Interviewer: The target is a DUF2007 domain-containing protein from Rhodospirillaceae.

Target sequence: MDGMRELTVVEDPVFLSYLLACLRQEDIEATVLDRHTSAALGGAVGAVRARVWVAADHFARARWVLAQASDEPAP

Starting nanobody sequence: EVQLVESGGGLVQPGGSLTLSCAASGFTFSLYMRAWYRQAPGKKRELVAYIETNGRTDYMKSVKGRFTISRDNAKNSVYLQMNSLRAEDTAVYYCAAQSEDSIRVYWGQGTLVTVSS

In silico complex, binder last:
């Protein structure tokens, strides 16, 4: 998809849920892709490696949403 | 060292105007996106406006048409022209800078804007 850019990779499912809520509140649709191991990584130690993608024309705004969400204390 | 310093805040009546400035020092932000945020008492900080390195801008819905963000790379500065001010615009305003390639965000210390009759 030429119109999508990877915003970040999230390993903490609590932060992922918060980030997706923040993006949704800003009317930014995000696509979440799980990392698929080819051989070396069978299971994450207590974590998911979720790749968060947004439309390219929302990327700059999404970066600001991510910046604010990352700067706040974890819920 | 790296500093972002906001100025231009103050007390203004509803319908009035203010211009906020944010001067950066310590390095050149010409390759950085710049933004203004605000935080009202008891509320979370919210994105007000941003300007990309290519000059593209966007605004939160409640300020669109009233606020204008601009930048002057020669002065390493970003501005927020605020017109038709309303009581709900009362907040501490913060400027911020970040590059596309890093999650690092630089924040200013804030300037208070009070809109009161």

Designer: Every structure here is a computed model, and every binding outcome is a prediction drawn from those models.

Interviewer: Numbering each chain sequentially, the first replacement is R34M in the binder's CDR1, where arginine only grazes target W64. Does this mutant outperform the starting design?

Designer: Yes, it is predicted to, and it becomes the best design so far. Methionine also just grazes W64, but binder I103 now meets target L66 and binder V105 meets W64, while binder M33 leaves target R63. The benefit is probably indirect, with methionine helping the nearby loops settle.

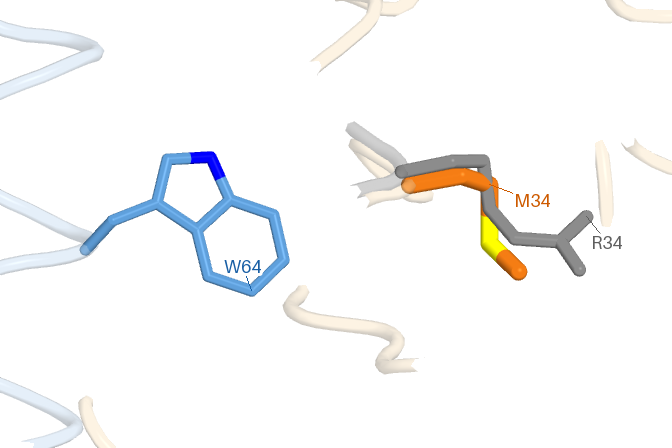
R34M is shown beside target W64, with the old side chain gray, the new one orange and the target blue. These views use one predicted model apiece and draw its polar contacts as dashes; the discussion ignores those that don't recur across predictions.

Interviewer: Binder S102, in CDR3, makes a backbone hydrogen bond to target R63. What is the expected effect of S102G?

Designer: It is expected to diminish binding, so serine stays. The hydrogen bond goes, along with the contacts binder I103 and V105 just gained, although binder M33 returns to R63. Glycine may leave the loop too flexible to hold its backbone in place.

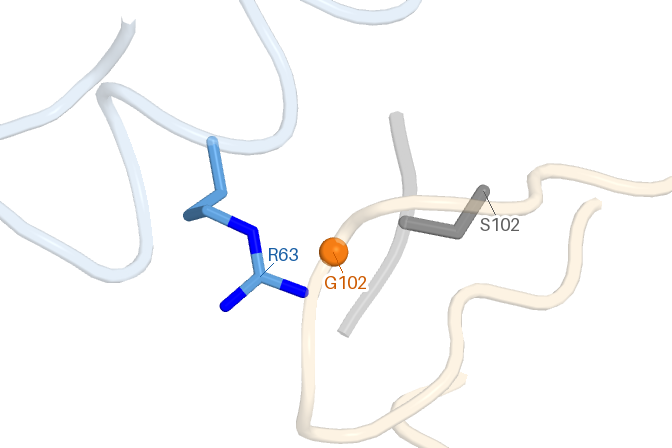
S102G is shown with target R63.

Interviewer: Binder R56, in CDR2, has no lasting target contact, and D101, in CDR3, only brushes target R63. Do R56K and D101S together make it bind better?

Designer: No, predicted binding stays about the same, and the pair is not kept. Neither new residue engages the target consistently, which may be why the changes matter so little.

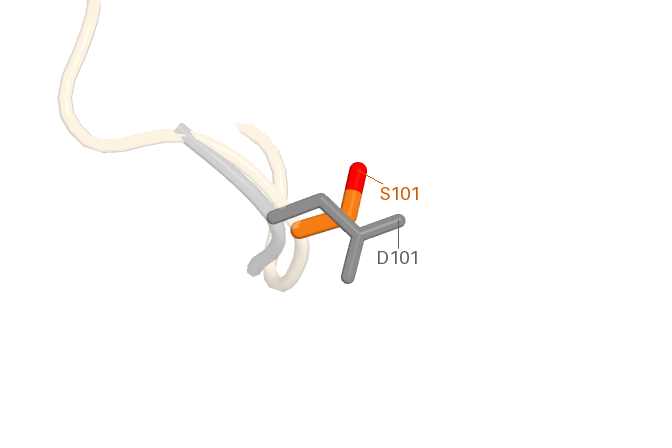
D101S is shown with no target residue near enough to draw.

Interviewer: Binder A35, in CDR1, rests against target W64. Should A35Y be considered a downgrade?

Designer: Yes, a large predicted downgrade, with no dependable model of the bound complex. Alanine's methyl group probably leaves room for the tryptophan, and a tyrosine ring would compete for that space.

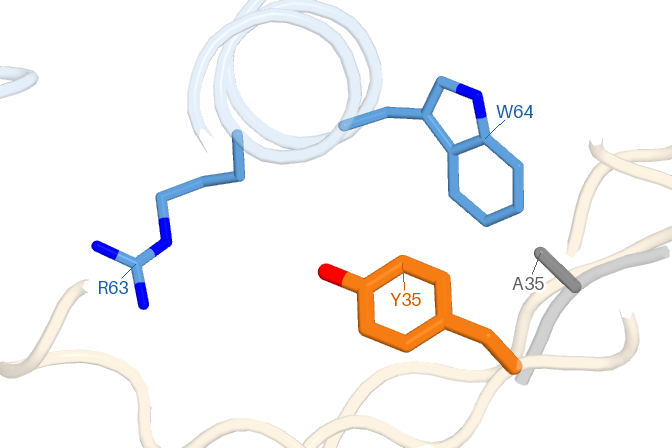
A35Y is shown with target R63 and W64.

Interviewer: Binder Y50, in CDR2, lies against target A60, R61 and W64. Does Y50R outperform the best design so far?

Designer: No, it is predicted to underperform badly, and its placement on the target is uncertain. It trades a broad aromatic surface for a positive charge near target R61, so poorer packing and repulsion are both plausible.

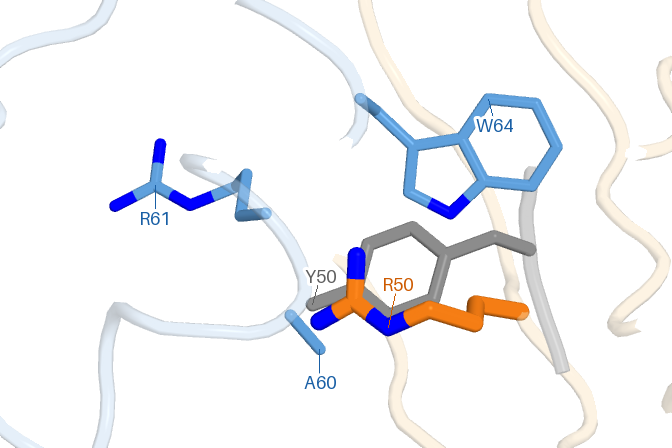
Y50R is shown with target A60, R61 and W64.

Interviewer: In the binder's CDR3, A96 touches target W64 and E100 makes a backbone hydrogen bond to target R63. What should we expect from A96F with E100W?

Designer: Sharply diminished binding is expected. No convincing bound arrangement emerges. Phenylalanine might crowd W64, but two large rings arrive together, and the loss cannot be assigned to either.

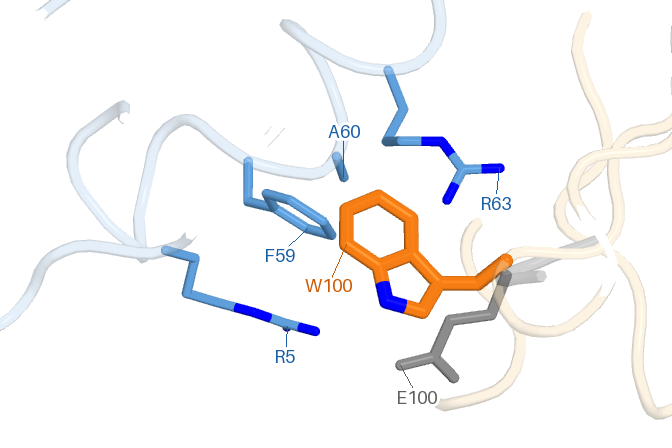
E100W is overlaid on the earlier design's pose, with target R5, F59, A60 and R63.

Interviewer: Binder E52, in CDR2, contacts target A60, while binder A96 sits against target W64. Do E52P and A96D improve binding?

Designer: No, the mutant is predicted to bind far worse and cannot be placed reliably. Proline could distort CDR2, and aspartate could bury a charge against the tryptophan. Either might be enough.

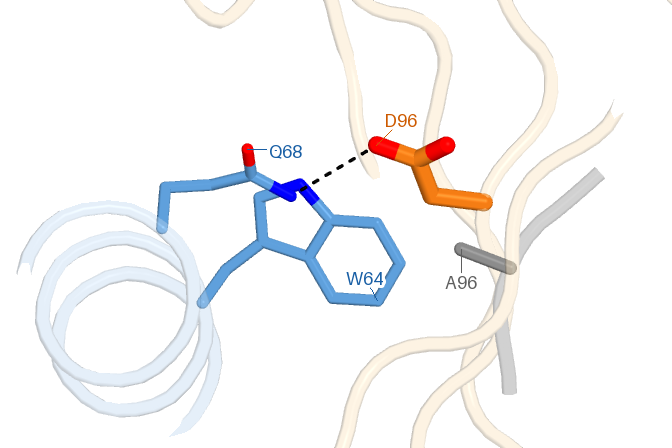
A96D is shown with target W64 and Q68.

Interviewer: Binder M33, in CDR1, currently touches target A60 and W64. Is M33V a step down?

Designer: Yes, a steep one in the predictions, leaving no trustworthy contacts to inspect. Valine is still hydrophobic, but it is shorter and branches near the backbone. The site may depend on methionine's slender, flexible shape.

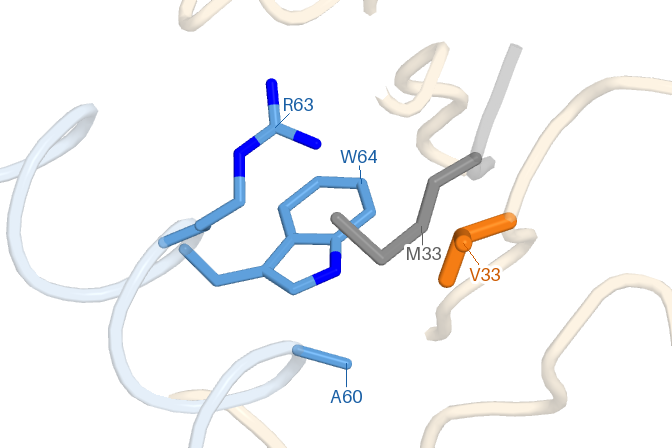
M33V is shown with target A60, R63 and W64.

Interviewer: Binder Y50 covers target A60, R61 and W64. Binder Q98, in CDR3, hydrogen bonds to target R63 and leans on both R63 and W64. Does Y50S with Q98R beat the best design so far?

Designer: No, it is predicted to fall far behind, with no well-defined binding position. Serine removes the aromatic surface, and arginine brings positive charge near R63. Both could hurt, and this mutant does not separate them.

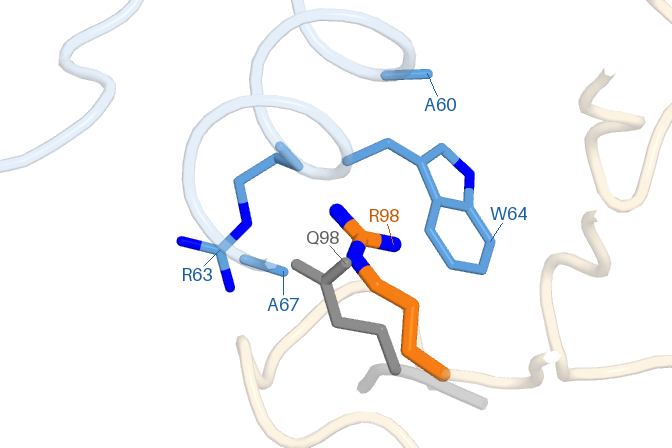
Q98R is shown with target A60, R63, W64 and A67.

Interviewer: What is the expected effect of Q98W alone, replacing that same glutamine beside target R63 and W64?

Designer: It is expected to diminish binding greatly. The modelled complex is too uncertain to read, but a rigid double ring is probably too bulky to fit beside those two large target side chains.

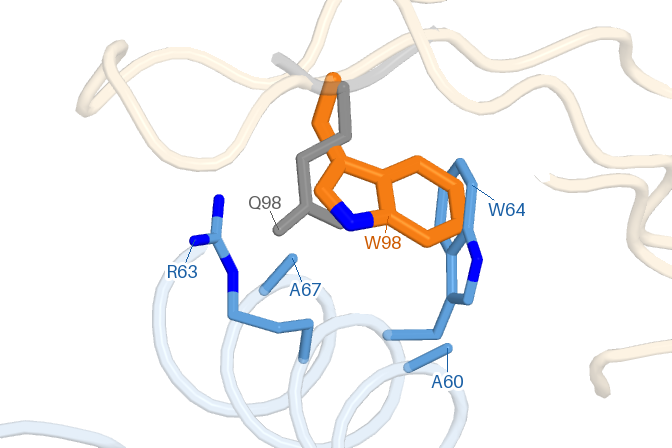
Q98W is overlaid on the earlier design's pose, with target A60, R63, W64 and A67.

Interviewer: Binder Q98 meets target R63 and W64, and I103, further along CDR3, meets target L66. Does Q98H with I103V bind better?

Designer: No, predicted binding is much worse, without a credible bound structure. Histidine's polar ring may fit poorly, and the shorter valine may fall short of L66. Their separate effects are unknown.

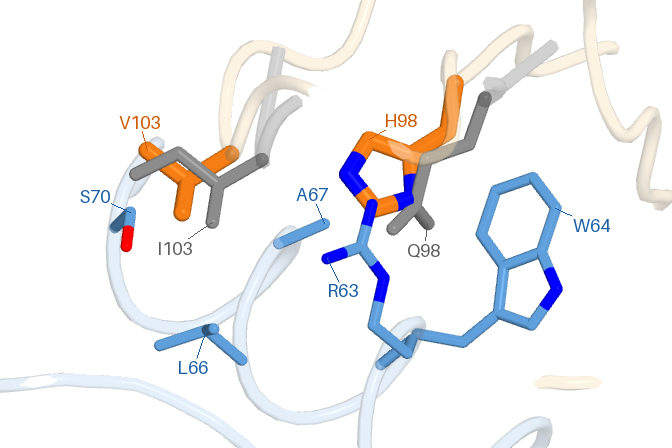
Q98H and I103V are shown with target R63, W64, L66, A67 and S70.

Interviewer: Back at binder M33, against target A60 and W64, should M33I count as a downgrade?

Designer: Yes, a severe predicted downgrade, again with no reliable placement. Isoleucine is hydrophobic and about the size of methionine, so shape looks like the issue. Like valine, it branches close to the backbone.

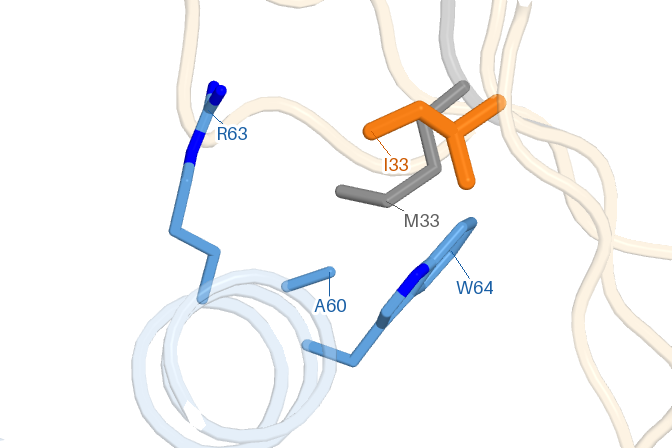
M33I is shown with target A60, R63 and W64.

Interviewer: Q98Y puts tyrosine where the binder's glutamine contacts target R63 and W64. Does it outperform the best design so far?

Designer: No, it is predicted to underperform by a wide margin, and how it would sit is unresolved. Tyrosine can form hydrogen bonds, but this result, alongside Q98W, suggests that a large, flat ring does not fit here.

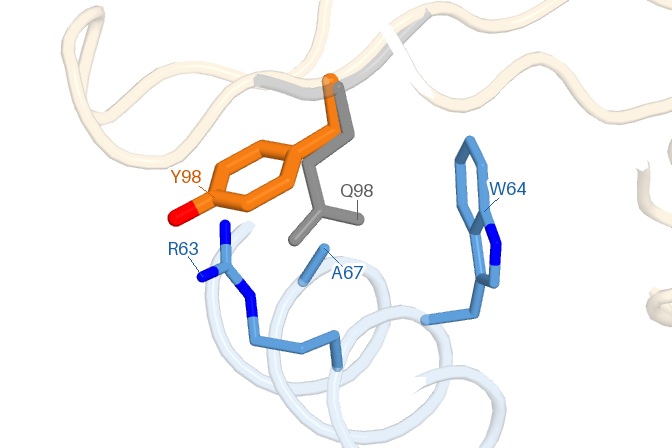
Q98Y is overlaid on the earlier design's pose, with target R63, W64 and A67.

Interviewer: Binder R56 has no regular partner on the target, whereas V105, in CDR3, touches target W64 and A67. What effect is expected from R56I with V105W?

Designer: A large drop in binding is expected, and the models offer no dependable complex. Tryptophan could overcrowd the contact with the target helix, though an effect of isoleucine on CDR2 cannot be excluded. The best design so far still carries only R34M.

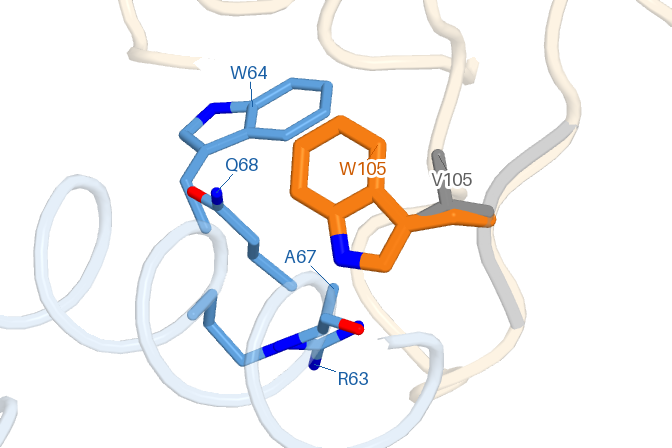
V105W is overlaid on the earlier design's pose, with target R63, W64, A67 and Q68.

Interviewer: Binder Q98 has its hydrogen bond to target R63 and its packing against R63 and W64. Does Q98L make the nanobody bind better?

Designer: Yes, predicted binding goes up, and Q98L is carried forward with R34M. Leucine gives up the hydrogen bond but stays against both residues, while binder V105 shifts from target W64 to D71. A compact aliphatic side chain probably suits the tryptophan ring and the hydrocarbon stretch of the arginine, without the bulk of an aromatic.

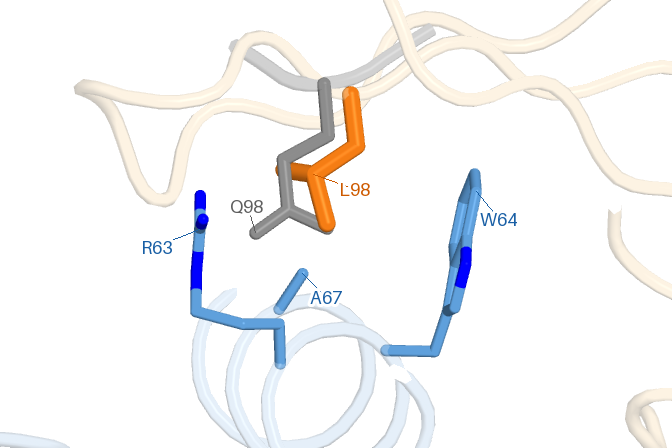
Q98L is shown with target R63, W64 and A67.

Interviewer: In this design, binder M33 lies against target R63 and W64. Is M33F a downgrade?

Designer: Yes, it is predicted to be a major one, so methionine stays. Phenylalanine keeps W64 but loses R63. Binder E52 also leaves target A60, and a salt bridge between binder D58 and target R61 breaks, although binder K44 gains a hydrogen bond to target Q25. The stiff ring may push the CDR2 side of the interface out of position.

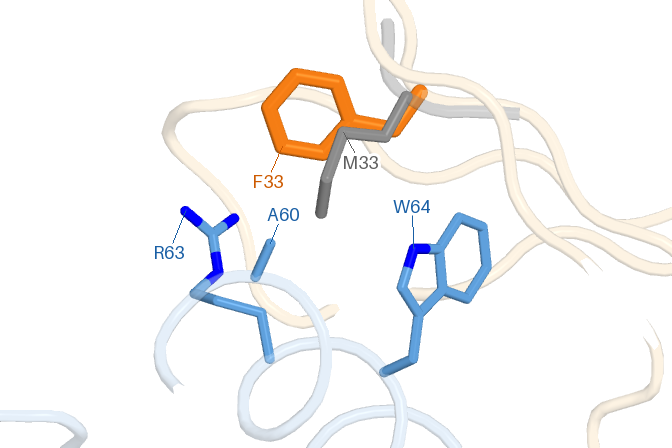
M33F is shown with target A60, R63 and W64.

Interviewer: Binder D101 skims target R63, and binder V105 now contacts target A67 and D71. Does D101S with V105I outperform the best design so far?

Designer: Yes, it is predicted to outperform, and both replacements are kept. Serine still makes only glancing contact with R63, while isoleucine holds A67 and D71 and also reaches target W64. Its extra carbon may fill a small gap, but neither replacement appears alone, so the gain belongs to the pair.

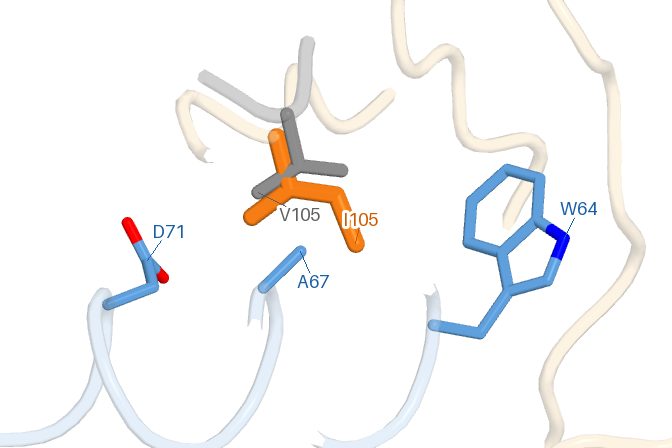
V105I is shown with target W64, A67 and D71.

Interviewer: Binder Y59, in CDR2, makes a backbone hydrogen bond to target R61, and binder S101 lightly touches target R63. What is the expected effect of Y59Q with S101G?

Designer: Essentially no effect is expected, and the pair is not adopted. Glutamine has no persistent target contact, glycine still skims R63, and binder M33 picks up contact with R63. The lost hydrogen bond may be minor or compensated for; the contacts do not settle which.

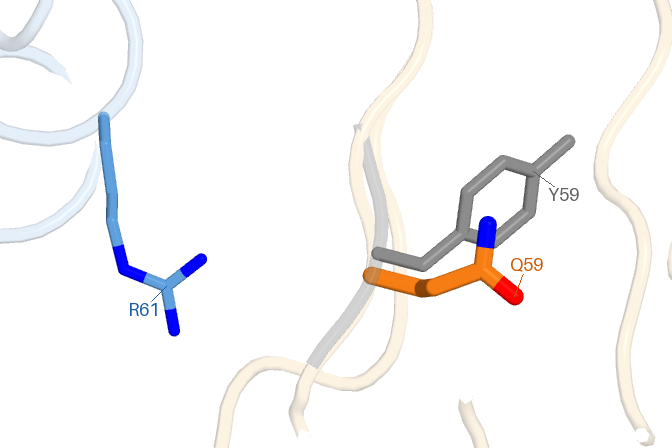
Y59Q is shown with target R61.

Interviewer: Which design comes out best overall?

Designer: The one carrying R34M, Q98L, D101S and V105I. It is predicted to bind far better than the start, with moderate confidence in its modelled interface.

Its sequence is: EVQLVESGGGLVQPGGSLTLSCAASGFTFSLYMMAWYRQAPGKKRELVAYIETNGRTDYMKSVKGRFTISRDNAKNSVYLQMNSLRAEDTAVYYCAALSESSIRIYWGQGTLVTVSS

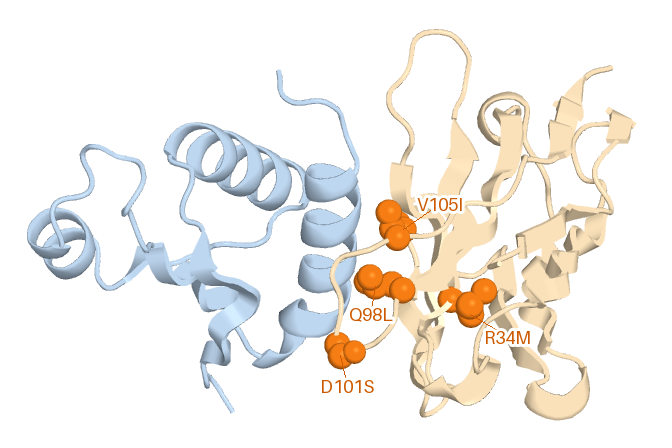
The whole final complex is shown with the target pale blue, the binder pale orange and the side chains that differ from the start as orange spheres.

Interviewer: What does this target want from a binder?

Designer: The predictions favor a close-fitting, largely hydrophobic surround for target W64, which sits on a helix. Binder M33, A35, Y37, L47, Y50, A96, L98 and I105 supply it. That means flexible methionine at 33, a small residue at 35, an aromatic at 50 and a medium-sized aliphatic at 98. Alanine at 96 and isoleucine at 105 also look suitable, though that evidence comes from paired replacements. Methionine is favored over arginine at 34, despite hardly meeting the target.

Around that core, the favored design has backbone hydrogen bonds from binder S99, E100 and S102 to target R63, a salt bridge from binder D58 to target R61, and binder I103 against target L66. The binder's framework residues K44, R45 and W107 add hydrogen bonds to target Y18, Q68 and D71, respectively.

On the binder, the predictions argue against valine, isoleucine or phenylalanine at 33, large rings at 35 and 98, arginine at 50 and glycine at 102. Bulk or charge at 96 and tryptophan at 105 are suspect too. Near target W64, they favor hydrophobic side chains only when size and shape also fit.